# Side-chain replacements in a minibinder against a putative pyridoxamine 5'-phosphate oxidase domain

The target was a pyridoxamine 5'-phosphate oxidase putative domain-containing protein from an Anaerolineaceae bacterium, possibly a single domain of it.

Target sequence: MSQSLSNSSIQDSLKYINVETYRRSGDGVQTPVWFVSSGGVYFILTRGDSGKVKRLHHNQAMKVAPCKMDGEVIGDWFEAEGTFVESEESVKAIKGLFDEKYGPLSRITNLFSRLQRKKRVFIKVTPKKL

Starting 88-residue binder: SDELLKLLEGKSELSKKIIREIKELSEKMGFFYAKFVVMKKLEDKDLEGLSDDEFYQKVYDALVEHKKNPLSDKEKEEYKKKYLKENE

A model of the two together, with the target as the first chain:
């Protein structure tokens, strides 16, 4: 099926994806986030103390869809797994992709992240095969 | 991408001013409100092509401008919606 894997392919020109992560109860929480794509996977950036990070530590399953800034979904959902990017080399490379894609505004978020002295984390979003 | 933290940790008077303004606003309204203020007052065009010093001056000016012209009630509600989602 030539197009089934293409449903997990979100164009990098889009600004947001909606990610659904799960509470211990199984309830899903949907949040729109910035993303970059590279090598068939996606990366999202979030605060280390966010709810989605807590949920992904508990359960790395997630669903993903392209969306507008307010979270309105504009394409198909697909299943994925979220894992944390830990090496400094990978973090630096992925941060560069975010800086390139989101331009000068990423400088503001970078500044506040450093001032908070709490790290932002990158999550590698790996689409599941059908 | 010199470590911005080193620059802002008091190497210059401008970085000290920025840290002071952010701390003051954070104590009143929360840390993420200070970030939201700067994001609402600056656009890509305001930041394009700036040196590090010029960028920090823009951030400082936005924080000072907020003291004179605080965000509207509508903008504060937008902040509350975003902040609650991020902490959920």
């Amino acid at each position: 099926m030539s197009q089934s894997l293409s449903n997990s392919s979100i164009q990098d020109s889009l600004k947001y994806i909606n990610v659904e992560t799960y509470r211990r109860s199984g309830d899903g929480v949907q949040t729109p986030v910035w993303f970059v794509s590279s090598g068939g996977v996606y990366f999202i950036l979030t605060r280390g103390d966010s709810g989605k990070v807590k949920r992904l530590h508990h359960n790395q399953a997630m669903k993903v869809a392209p969306c507008k800034m307010d979270g309105e979904v504009i394409g198909d959902w697909f299943e994925a797994e979220g894992t944390f990017v830990e090496s400094e080399e990978s973090v630096k490379a992925i941060k560069g992709l975010f800086d390139e894609k989101y331009g000068p505004l990423s400088r503001i978020t970078n500044l506040f992240s450093r001032l908070q002295r709490k790290k932002r984390v990158f999550i590698k979003v790996t689409p599941k095969k059908l | 991408s010199d470590e911005l933290l080193k620059l802002l940790e008091g190497k210059s008077e401008l970085s000290k001013k920025i840290i002071r303004e952010i701390k003051e606003l954070s104590e009143k309204m929360g840390f993420f409100y200070a970030k939201f203020v700067v994001m609402k007052k600056l656009e890509d065009k305001d930041l394009e092509g700036l040196s590090d010093d010029e960028f920090y001056q823009k951030v400082y000016d936005a924080l000072v401008e907020h003291k004179k012209n605080p965000l509207s009630d509508k903008e504060k509600e937008e902040y509350k919606k975003k902040y609650l989602k991020e902490n959920e």

The site centred on a helical stretch of the target bearing Pro104, Leu105, Ile108, Leu111, Phe112 and Leu115. Nearby lay Gln116 and the basic residues Arg23, Arg47, Lys52, Arg55 and Arg107. All structures were modelled, and every binding outcome came from a prediction of the interface rather than a measurement. Three-letter names below denote target residues unless marked as the binder's.

## 1. Positions 4 and 31

The first mutant changed leucine 4 to aspartate and phenylalanine 31 to glutamate. The leucine had made no stable contact, while the phenylalanine had rested on Phe112, Leu115 and Gln116. In this binder, the pair boosted predicted binding, and the mutant became the current lead. The aspartate grazed Arg114, and the glutamate lay against Gln116 with a backbone hydrogen bond. Added negative charge may have suited this basic surface, though neither replacement was isolated.

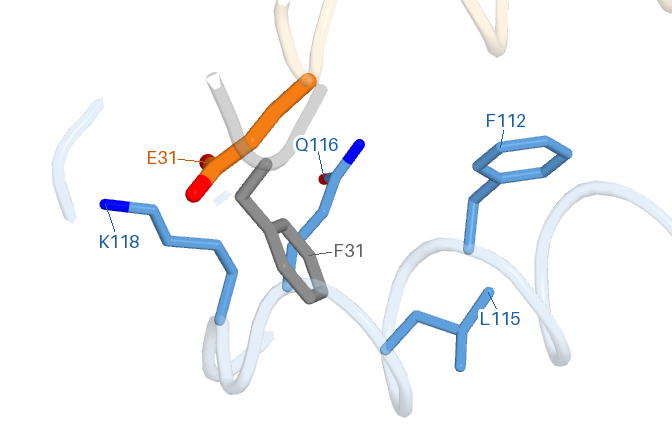
Phenylalanine 31 to glutamate near Phe112, Leu115 and Gln116, with the old side chain gray, the new one orange and target residues blue. These views use one predicted model apiece and draw its polar contacts as dashes; the text goes by what most predictions agree on, which may be fewer bonds.

## 2. Positions 1, 39, 44 and 55

The replacements were serine 1 to glutamate, methionine 39 to serine, aspartate 44 to tyrosine and phenylalanine 55 to glycine. The originals had respectively grazed Arg117, contacted Trp34, Ile108 and Thr109, touched Leu105, and covered Arg107 and Ile108. This binder was a much weaker predicted hit than the current lead. The tyrosine reached Tyr102, but positions 39 and 55 lost their contacts. Removing two large side chains from around Ile108 probably outweighed that gain.

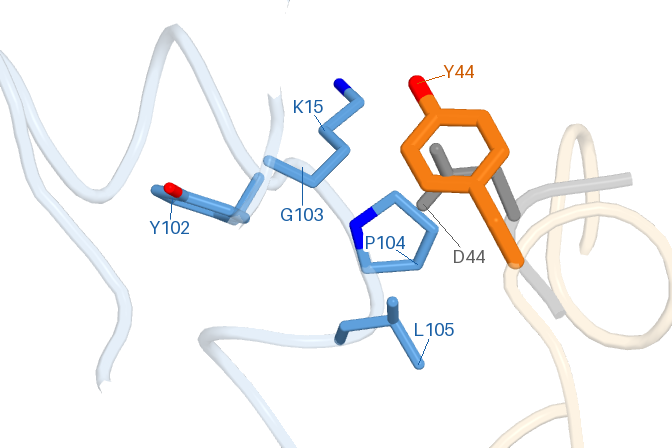
Aspartate 44 to tyrosine, with Tyr102, Pro104 and Leu105.

## 3. Positions 7, 23, 26 and 59

This mutant changed leucine 7 to glutamine, lysine 23 to tyrosine, serine 26 to leucine and valine 59 to isoleucine. The leucine had contacted Leu111, Arg114 and Leu115, and the lysine Leu115. The serine had skimmed Phe112, and the valine had touched Leu111 and Phe112. Swapping these in gave a weaker predicted binder. Position 26 gained nonpolar contacts and position 59 traded Phe112 for Ile108, but positions 7 and 23 nearly disengaged. A polar glutamine was plausibly poor cover for the target's leucines.

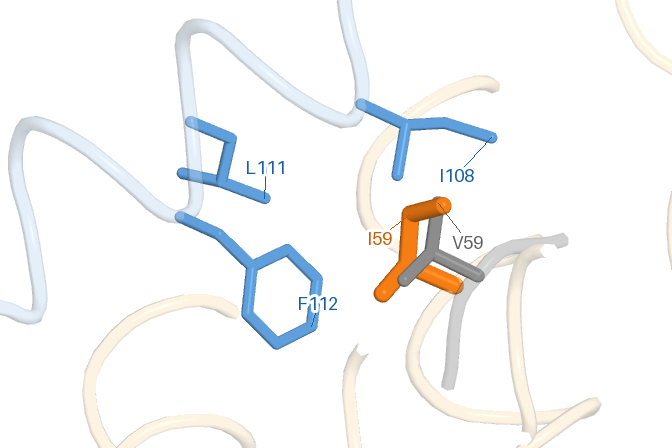
Valine 59 to isoleucine, with Ile108, Leu111 and Phe112.

## 4. Positions 19 and 88

The replacements were isoleucine 19 to proline, at the edge of Leu115, and glutamate 88 to valine, at a salt bridge with Arg23. Together they reduced predicted binding. The valine kept a backbone hydrogen bond with Arg55 but lost the salt bridge. That loss, or proline straining the second helix, could have been responsible.

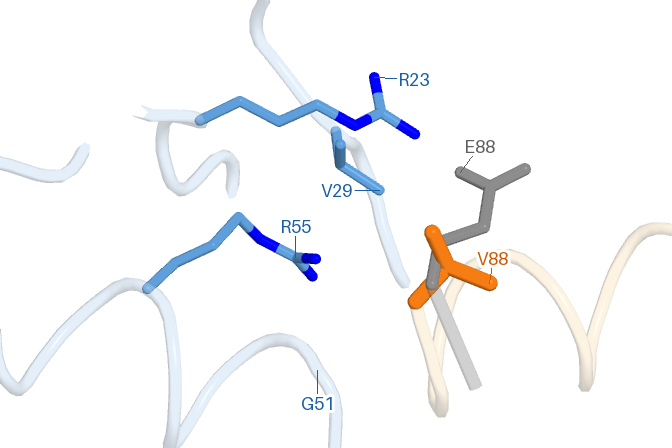
Glutamate 88 to valine, with Arg23 and Arg55.

## 5. Position 47

The sole replacement was leucine 47 to phenylalanine, at a loop position touching Pro104, Leu105 and Ile108. The mutant was a stronger predicted hit and became the current lead. The ring contacted Pro104 and Ile108 but not Leu105. Aromatic faces often stack well on proline, so a better fit may have mattered more than the number of neighbours.

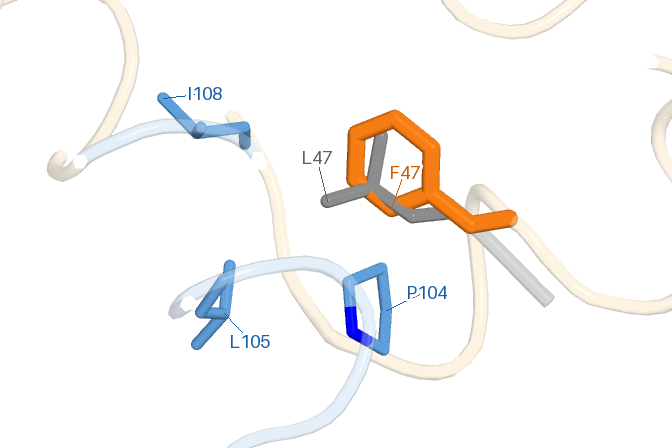
Leucine 47 to phenylalanine, with Pro104, Leu105 and Ile108.

## 6. Position 31

Next came glutamate 31 to phenylalanine, at the contact with Gln116. With this swap, the binder was predicted to bind far more weakly. The ring kept the Gln116 interactions and added Lys118, so local contacts did not explain the decline. Farther away, the first helix lost its links to Arg114 and Arg117, suggesting a shifted pose.

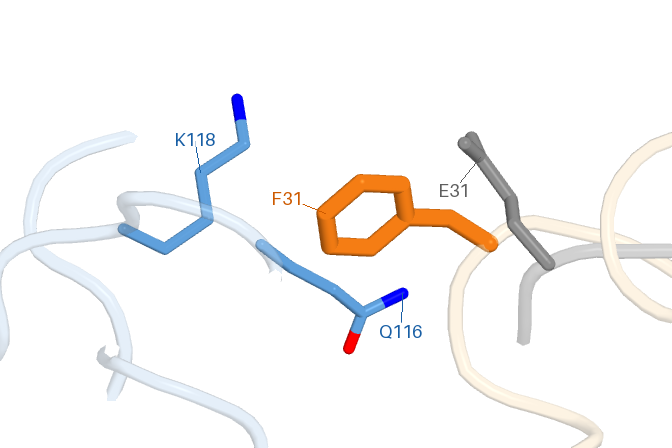
Glutamate 31 to phenylalanine near Gln116 and Lys118, with the old binder overlaid on the new pose.

## 7. Positions 4, 31, 35 and 44

This mutant combined aspartate 4 to phenylalanine, glutamate 31 to methionine, lysine 35 to glutamate and aspartate 44 to glycine. Their respective partners had been Arg117 (a salt bridge), Gln116, Thr109 with Phe112, and Pro104 with Leu105. The set sharply reduced predicted binding. New contacts with Leu115 and Phe112 appeared, but the salt bridge, the backbone hydrogen bond with Gln116, the Thr109 contact and all packing at position 44 disappeared. Several losses may have accumulated.

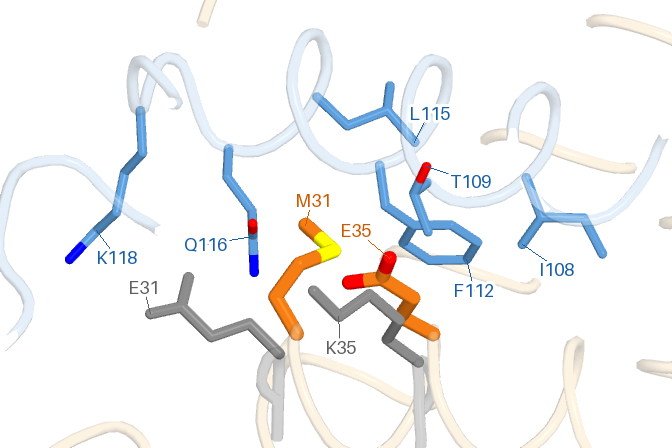
Lysine 35 to glutamate and glutamate 31 to methionine, with Thr109, Phe112 and Gln116.

## 8. Positions 38 and 47

The replacements were valine 38 to phenylalanine and phenylalanine 47 to alanine. Both originals had touched Ile108, the valine also meeting Phe112 and the phenylalanine Pro104. This binder was a far weaker predicted hit, and it could not be placed reliably on the target. No new contacts could therefore be read, although crowding at position 38 and a gap at position 47 were plausible causes.

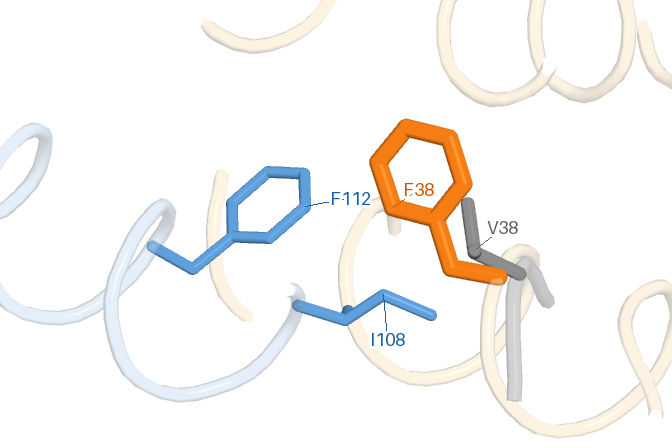
Valine 38 to phenylalanine, with Ile108 and Phe112.

## 9. Position 86

This mutant changed glutamate 86 to valine, where the glutamate had formed a salt bridge with Lys52 and a backbone hydrogen bond with Arg47. The swap left a weaker predicted binder. The valine only brushed Ser50 and Gly51, and binder residues 85 and 88 each lost a hydrogen bond. The acid probably helped secure the binder's C-terminal end.

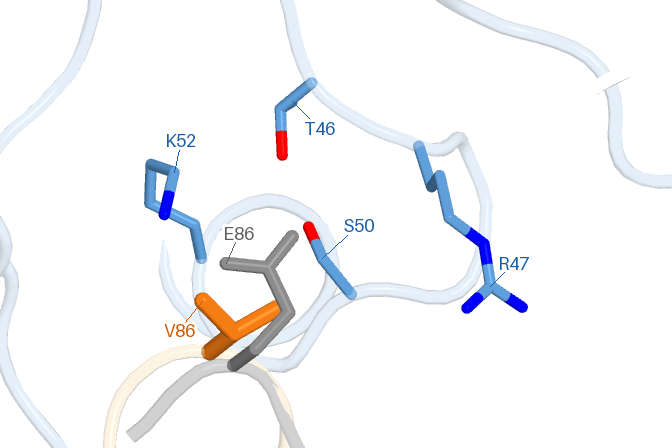
Glutamate 86 to valine, with Arg47, Ser50 and Lys52.

## 10. Position 3

The replacement was glutamate 3 to isoleucine, at a salt bridge with Arg117. It did not appreciably alter predicted binding, and the current lead was retained. The salt bridges from positions 3 and 4 both disappeared, while binder Asp2 gained a backbone hydrogen bond with Arg117. This end of the interface appeared adaptable.

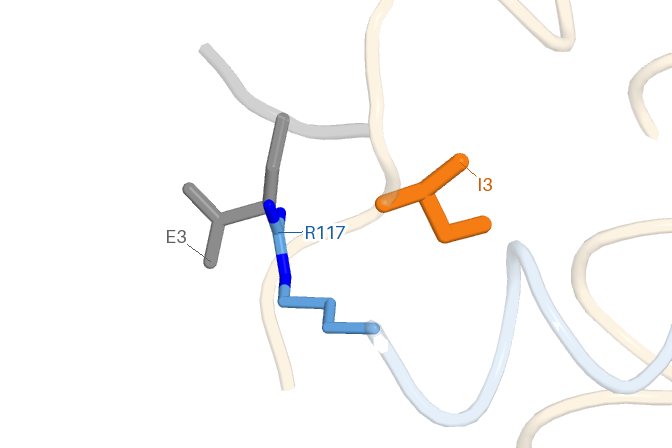
Glutamate 3 to isoleucine near Arg117, with the old binder overlaid on the new pose.

## 11. Position 55

This mutant changed phenylalanine 55 to histidine, where the ring had lain against Arg107 and Ile108. It was a weaker predicted hit than the current lead. The histidine contacted Pro104 and Arg107 but left Ile108. Its smaller, more polar ring probably matched this patch less well.

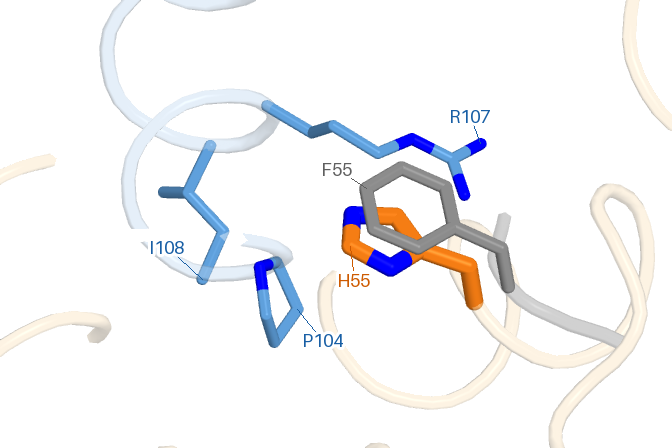
Phenylalanine 55 to histidine, with Pro104, Arg107 and Ile108.

## 12. Position 34

Next was alanine 34 to isoleucine, directly against Phe112. Swapping it in weakened predicted binding. The isoleucine still touched Phe112, but binder Lys35 lost Phe112 and binder Val38 lost Ile108. The added bulk may have pushed the rest of the third helix away.

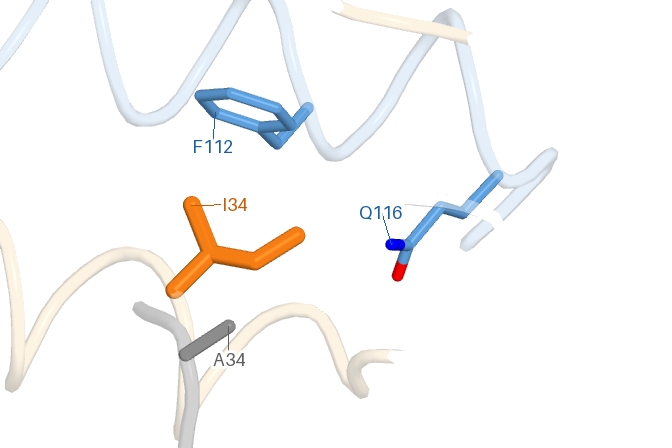
Alanine 34 to isoleucine, with Phe112 and Gln116.

## 13. Positions 14, 31, 32 and 35

The replacements were leucine 14 to lysine, glutamate 31 to phenylalanine, phenylalanine 32 to aspartate and lysine 35 to methionine. The leucine had had no stable target partner, while the others had respectively contacted Gln116, Arg47, and Thr109 with Phe112. The combination boosted predicted binding and became the current lead.

The aspartate formed a salt bridge with Arg47 and a hydrogen bond with Gln116. The new phenylalanine covered Leu115 and Gln116, the methionine kept its predecessor's contacts, and position 14 stayed unengaged. Phenylalanine 31 alone had fared poorly in mutant 6, so its effect depended on context. The neighbouring aspartate may have compensated for the lost acid.

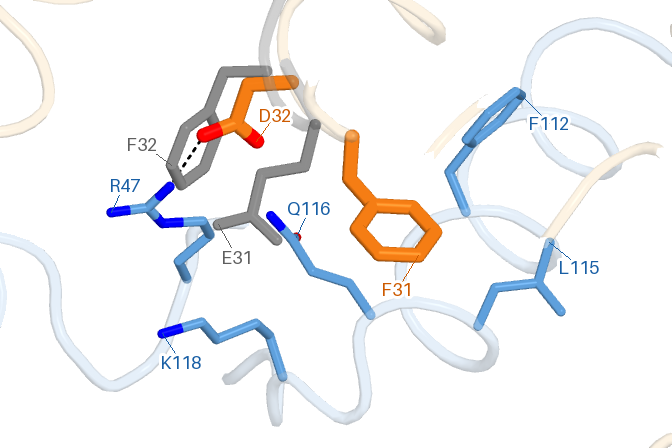
Glutamate 31 to phenylalanine and phenylalanine 32 to aspartate, with Arg47, Leu115 and Gln116.

## 14. Position 4

This mutant changed aspartate 4 to leucine, at a salt bridge with Arg117. It was a predicted hit comparable to the current lead, which was kept. The leucine skimmed Leu115, and binder Glu3 formed a salt bridge with Arg114, perhaps offsetting the loss.

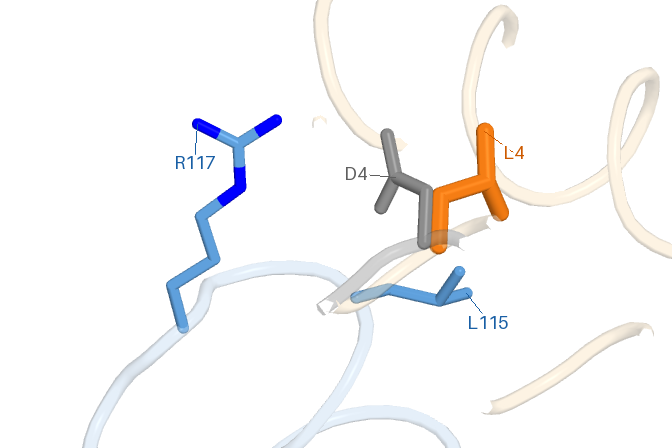
Aspartate 4 to leucine, with Leu115 and Arg117.

## 15. Positions 6, 34, 38 and 42

The replacements were lysine 6 to arginine, alanine 34 to glutamine, valine 38 to phenylalanine and leucine 42 to phenylalanine. The lysine had made a backbone hydrogen bond with Arg114, and the leucine had grazed Leu105. The alanine and valine had touched Phe112, the valine also meeting Ile108. These swaps produced a weaker predicted binder. The glutamine hydrogen-bonded to Gln116, but position 6 lost its bond and binder Phe31 left Leu115 and Gln116. Enlarging positions 34 and 38 may have displaced the third helix.

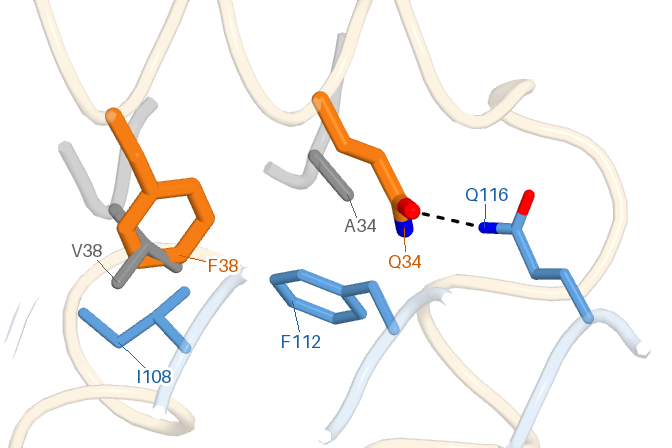
Valine 38 to phenylalanine and alanine 34 to glutamine, with Ile108, Phe112 and Gln116.

## 16. Positions 31, 35, 47 and 55

This mutant changed phenylalanine 31, methionine 35 and phenylalanine 47 each to leucine, and phenylalanine 55 to tyrosine. The first two had covered Leu115 with Gln116, and Thr109 with Phe112. The latter two had shared Ile108, alongside Pro104 and Arg107 respectively. The set left predicted binding about the same and was not adopted. Positions 31 and 35 kept their partners, while 47 and 55 stopped packing against Ile108. The tyrosine's hydrogen bonds to the backbone of Pro104 and Ile108 may have compensated.

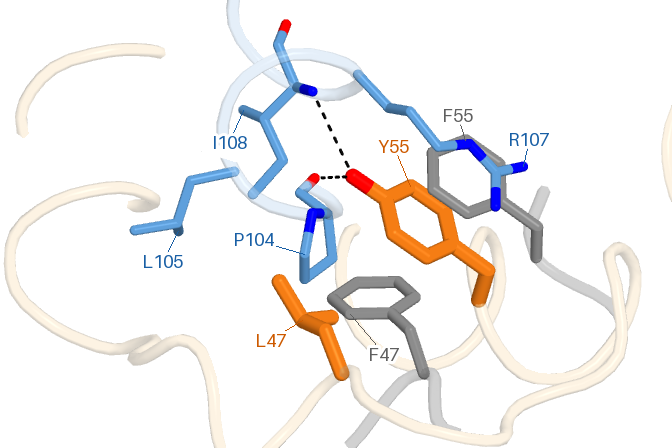
Phenylalanine 55 to tyrosine and phenylalanine 47 to leucine, with Pro104, Arg107 and Ile108.

## 17. Position 56

The replacement was tyrosine 56 to tryptophan, against Leu111. The mutant was a comparable predicted hit, and the current lead stood. The larger ring also reached Arg107, but binder Met39 lost Ile108 and binder Val59 lost Phe112. Gains and losses seemed to cancel.

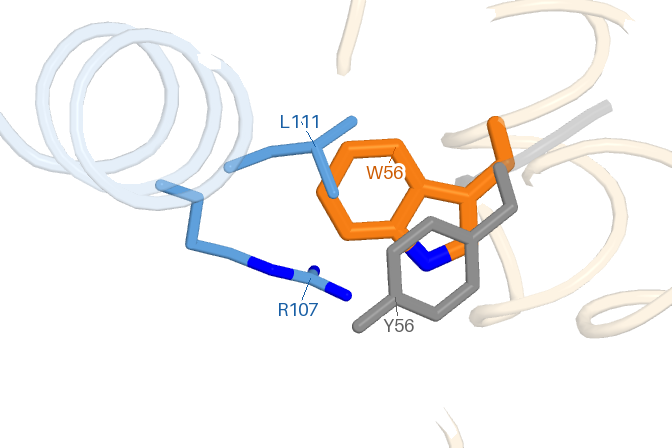
Tyrosine 56 to tryptophan, with Arg107 and Leu111.

## 18. Positions 19 and 47

This mutant changed isoleucine 19 to leucine and phenylalanine 47 to histidine. The isoleucine had brushed Leu111 and Leu115, and the phenylalanine had covered Pro104 and Ile108. With both swapped in, predicted binding was weaker. The leucine remained peripheral, and the histidine kept only Pro104. A polar ring beside Ile108 was the likelier cause, though it was not tested alone.

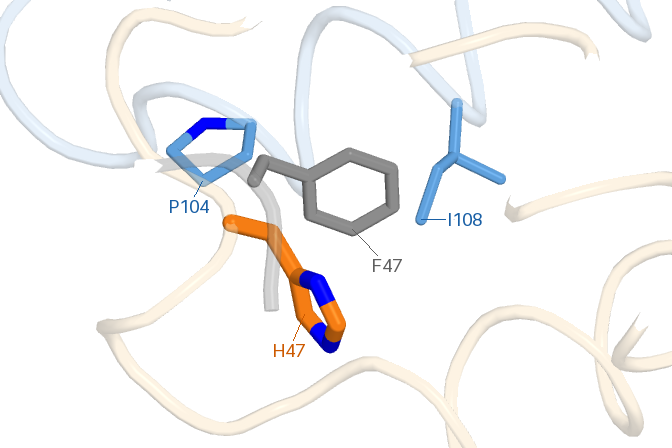
Phenylalanine 47 to histidine, with Pro104 and Ile108.

## 19. Positions 26, 34, 38 and 85

The replacements were serine 26, alanine 34 and lysine 85 each to glutamate, and valine 38 to isoleucine. The serine had grazed Phe112, the alanine and valine had packed against it, and the valine had also met Ile108. The lysine had hydrogen-bonded to the Gln30 backbone. The set greatly reduced predicted binding. Position 85 gained salt bridges with Lys52 and Arg55, but binder Glu86 and Glu88 lost their links to those residues. Position 26 hydrogen-bonded to Gln116, position 34 disengaged and position 38 left Ile108. Charges beside the nonpolar Phe112 were probably costly.

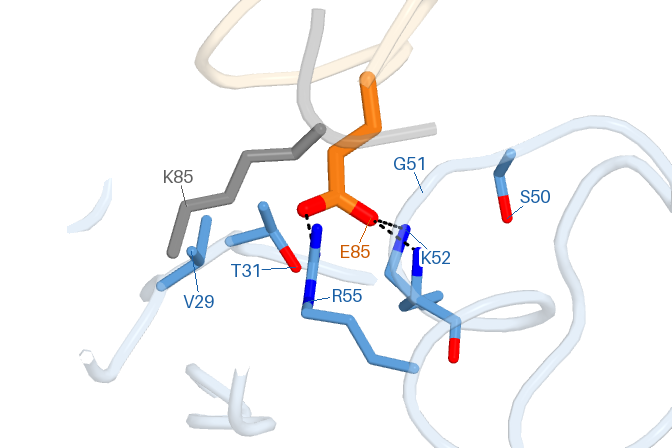
Lysine 85 to glutamate near Lys52 and Arg55, with the old binder overlaid on the new pose.

## The final design and the target's preferences

Mutant 13 was the best overall, with a confidently modelled interface and far stronger predicted binding than the starting design. It carried binder Asp4, Lys14, Asp32, Met35 and Phe47, with position 31 back at phenylalanine.

Final sequence: SDEDLKLLEGKSEKSKKIIREIKELSEKMGFDYAMFVVMKKLEDKDFEGLSDDEFYQKVYDALVEHKKNPLSDKEKEEYKKKYLKENE

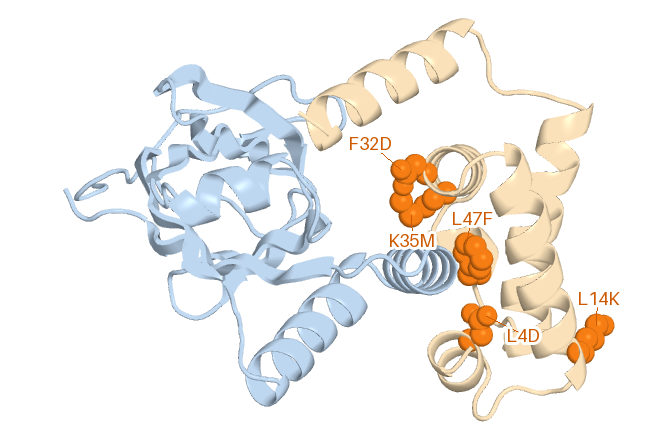
The final complex, with the target pale blue, the binder pale orange and side chains differing from the start as orange spheres.

The predictions favored nonpolar cover along the target from Pro104 to Leu115, supplied by binder Leu7, Phe31, Met35, Val38, Met39, Phe47, Phe55, Tyr56 and Val59. Phenylalanine outperformed leucine at position 47 and histidine at position 55, while position 34 did best with a small alanine against Phe112. Around this core they favored acids facing basic residues: binder Glu86 with Lys52 and, on evidence from combined replacements, binder Asp32 with Arg47 and binder Glu88 with Arg23. The acids at positions 3 and 4 were individually dispensable.

The predictions disfavored extra bulk at position 34 and loss of the acid at position 86. Less certainly, because other replacements accompanied them, they disfavored enlarging position 38, shrinking positions 39, 44, 47 or 55, and placing acids against Phe112.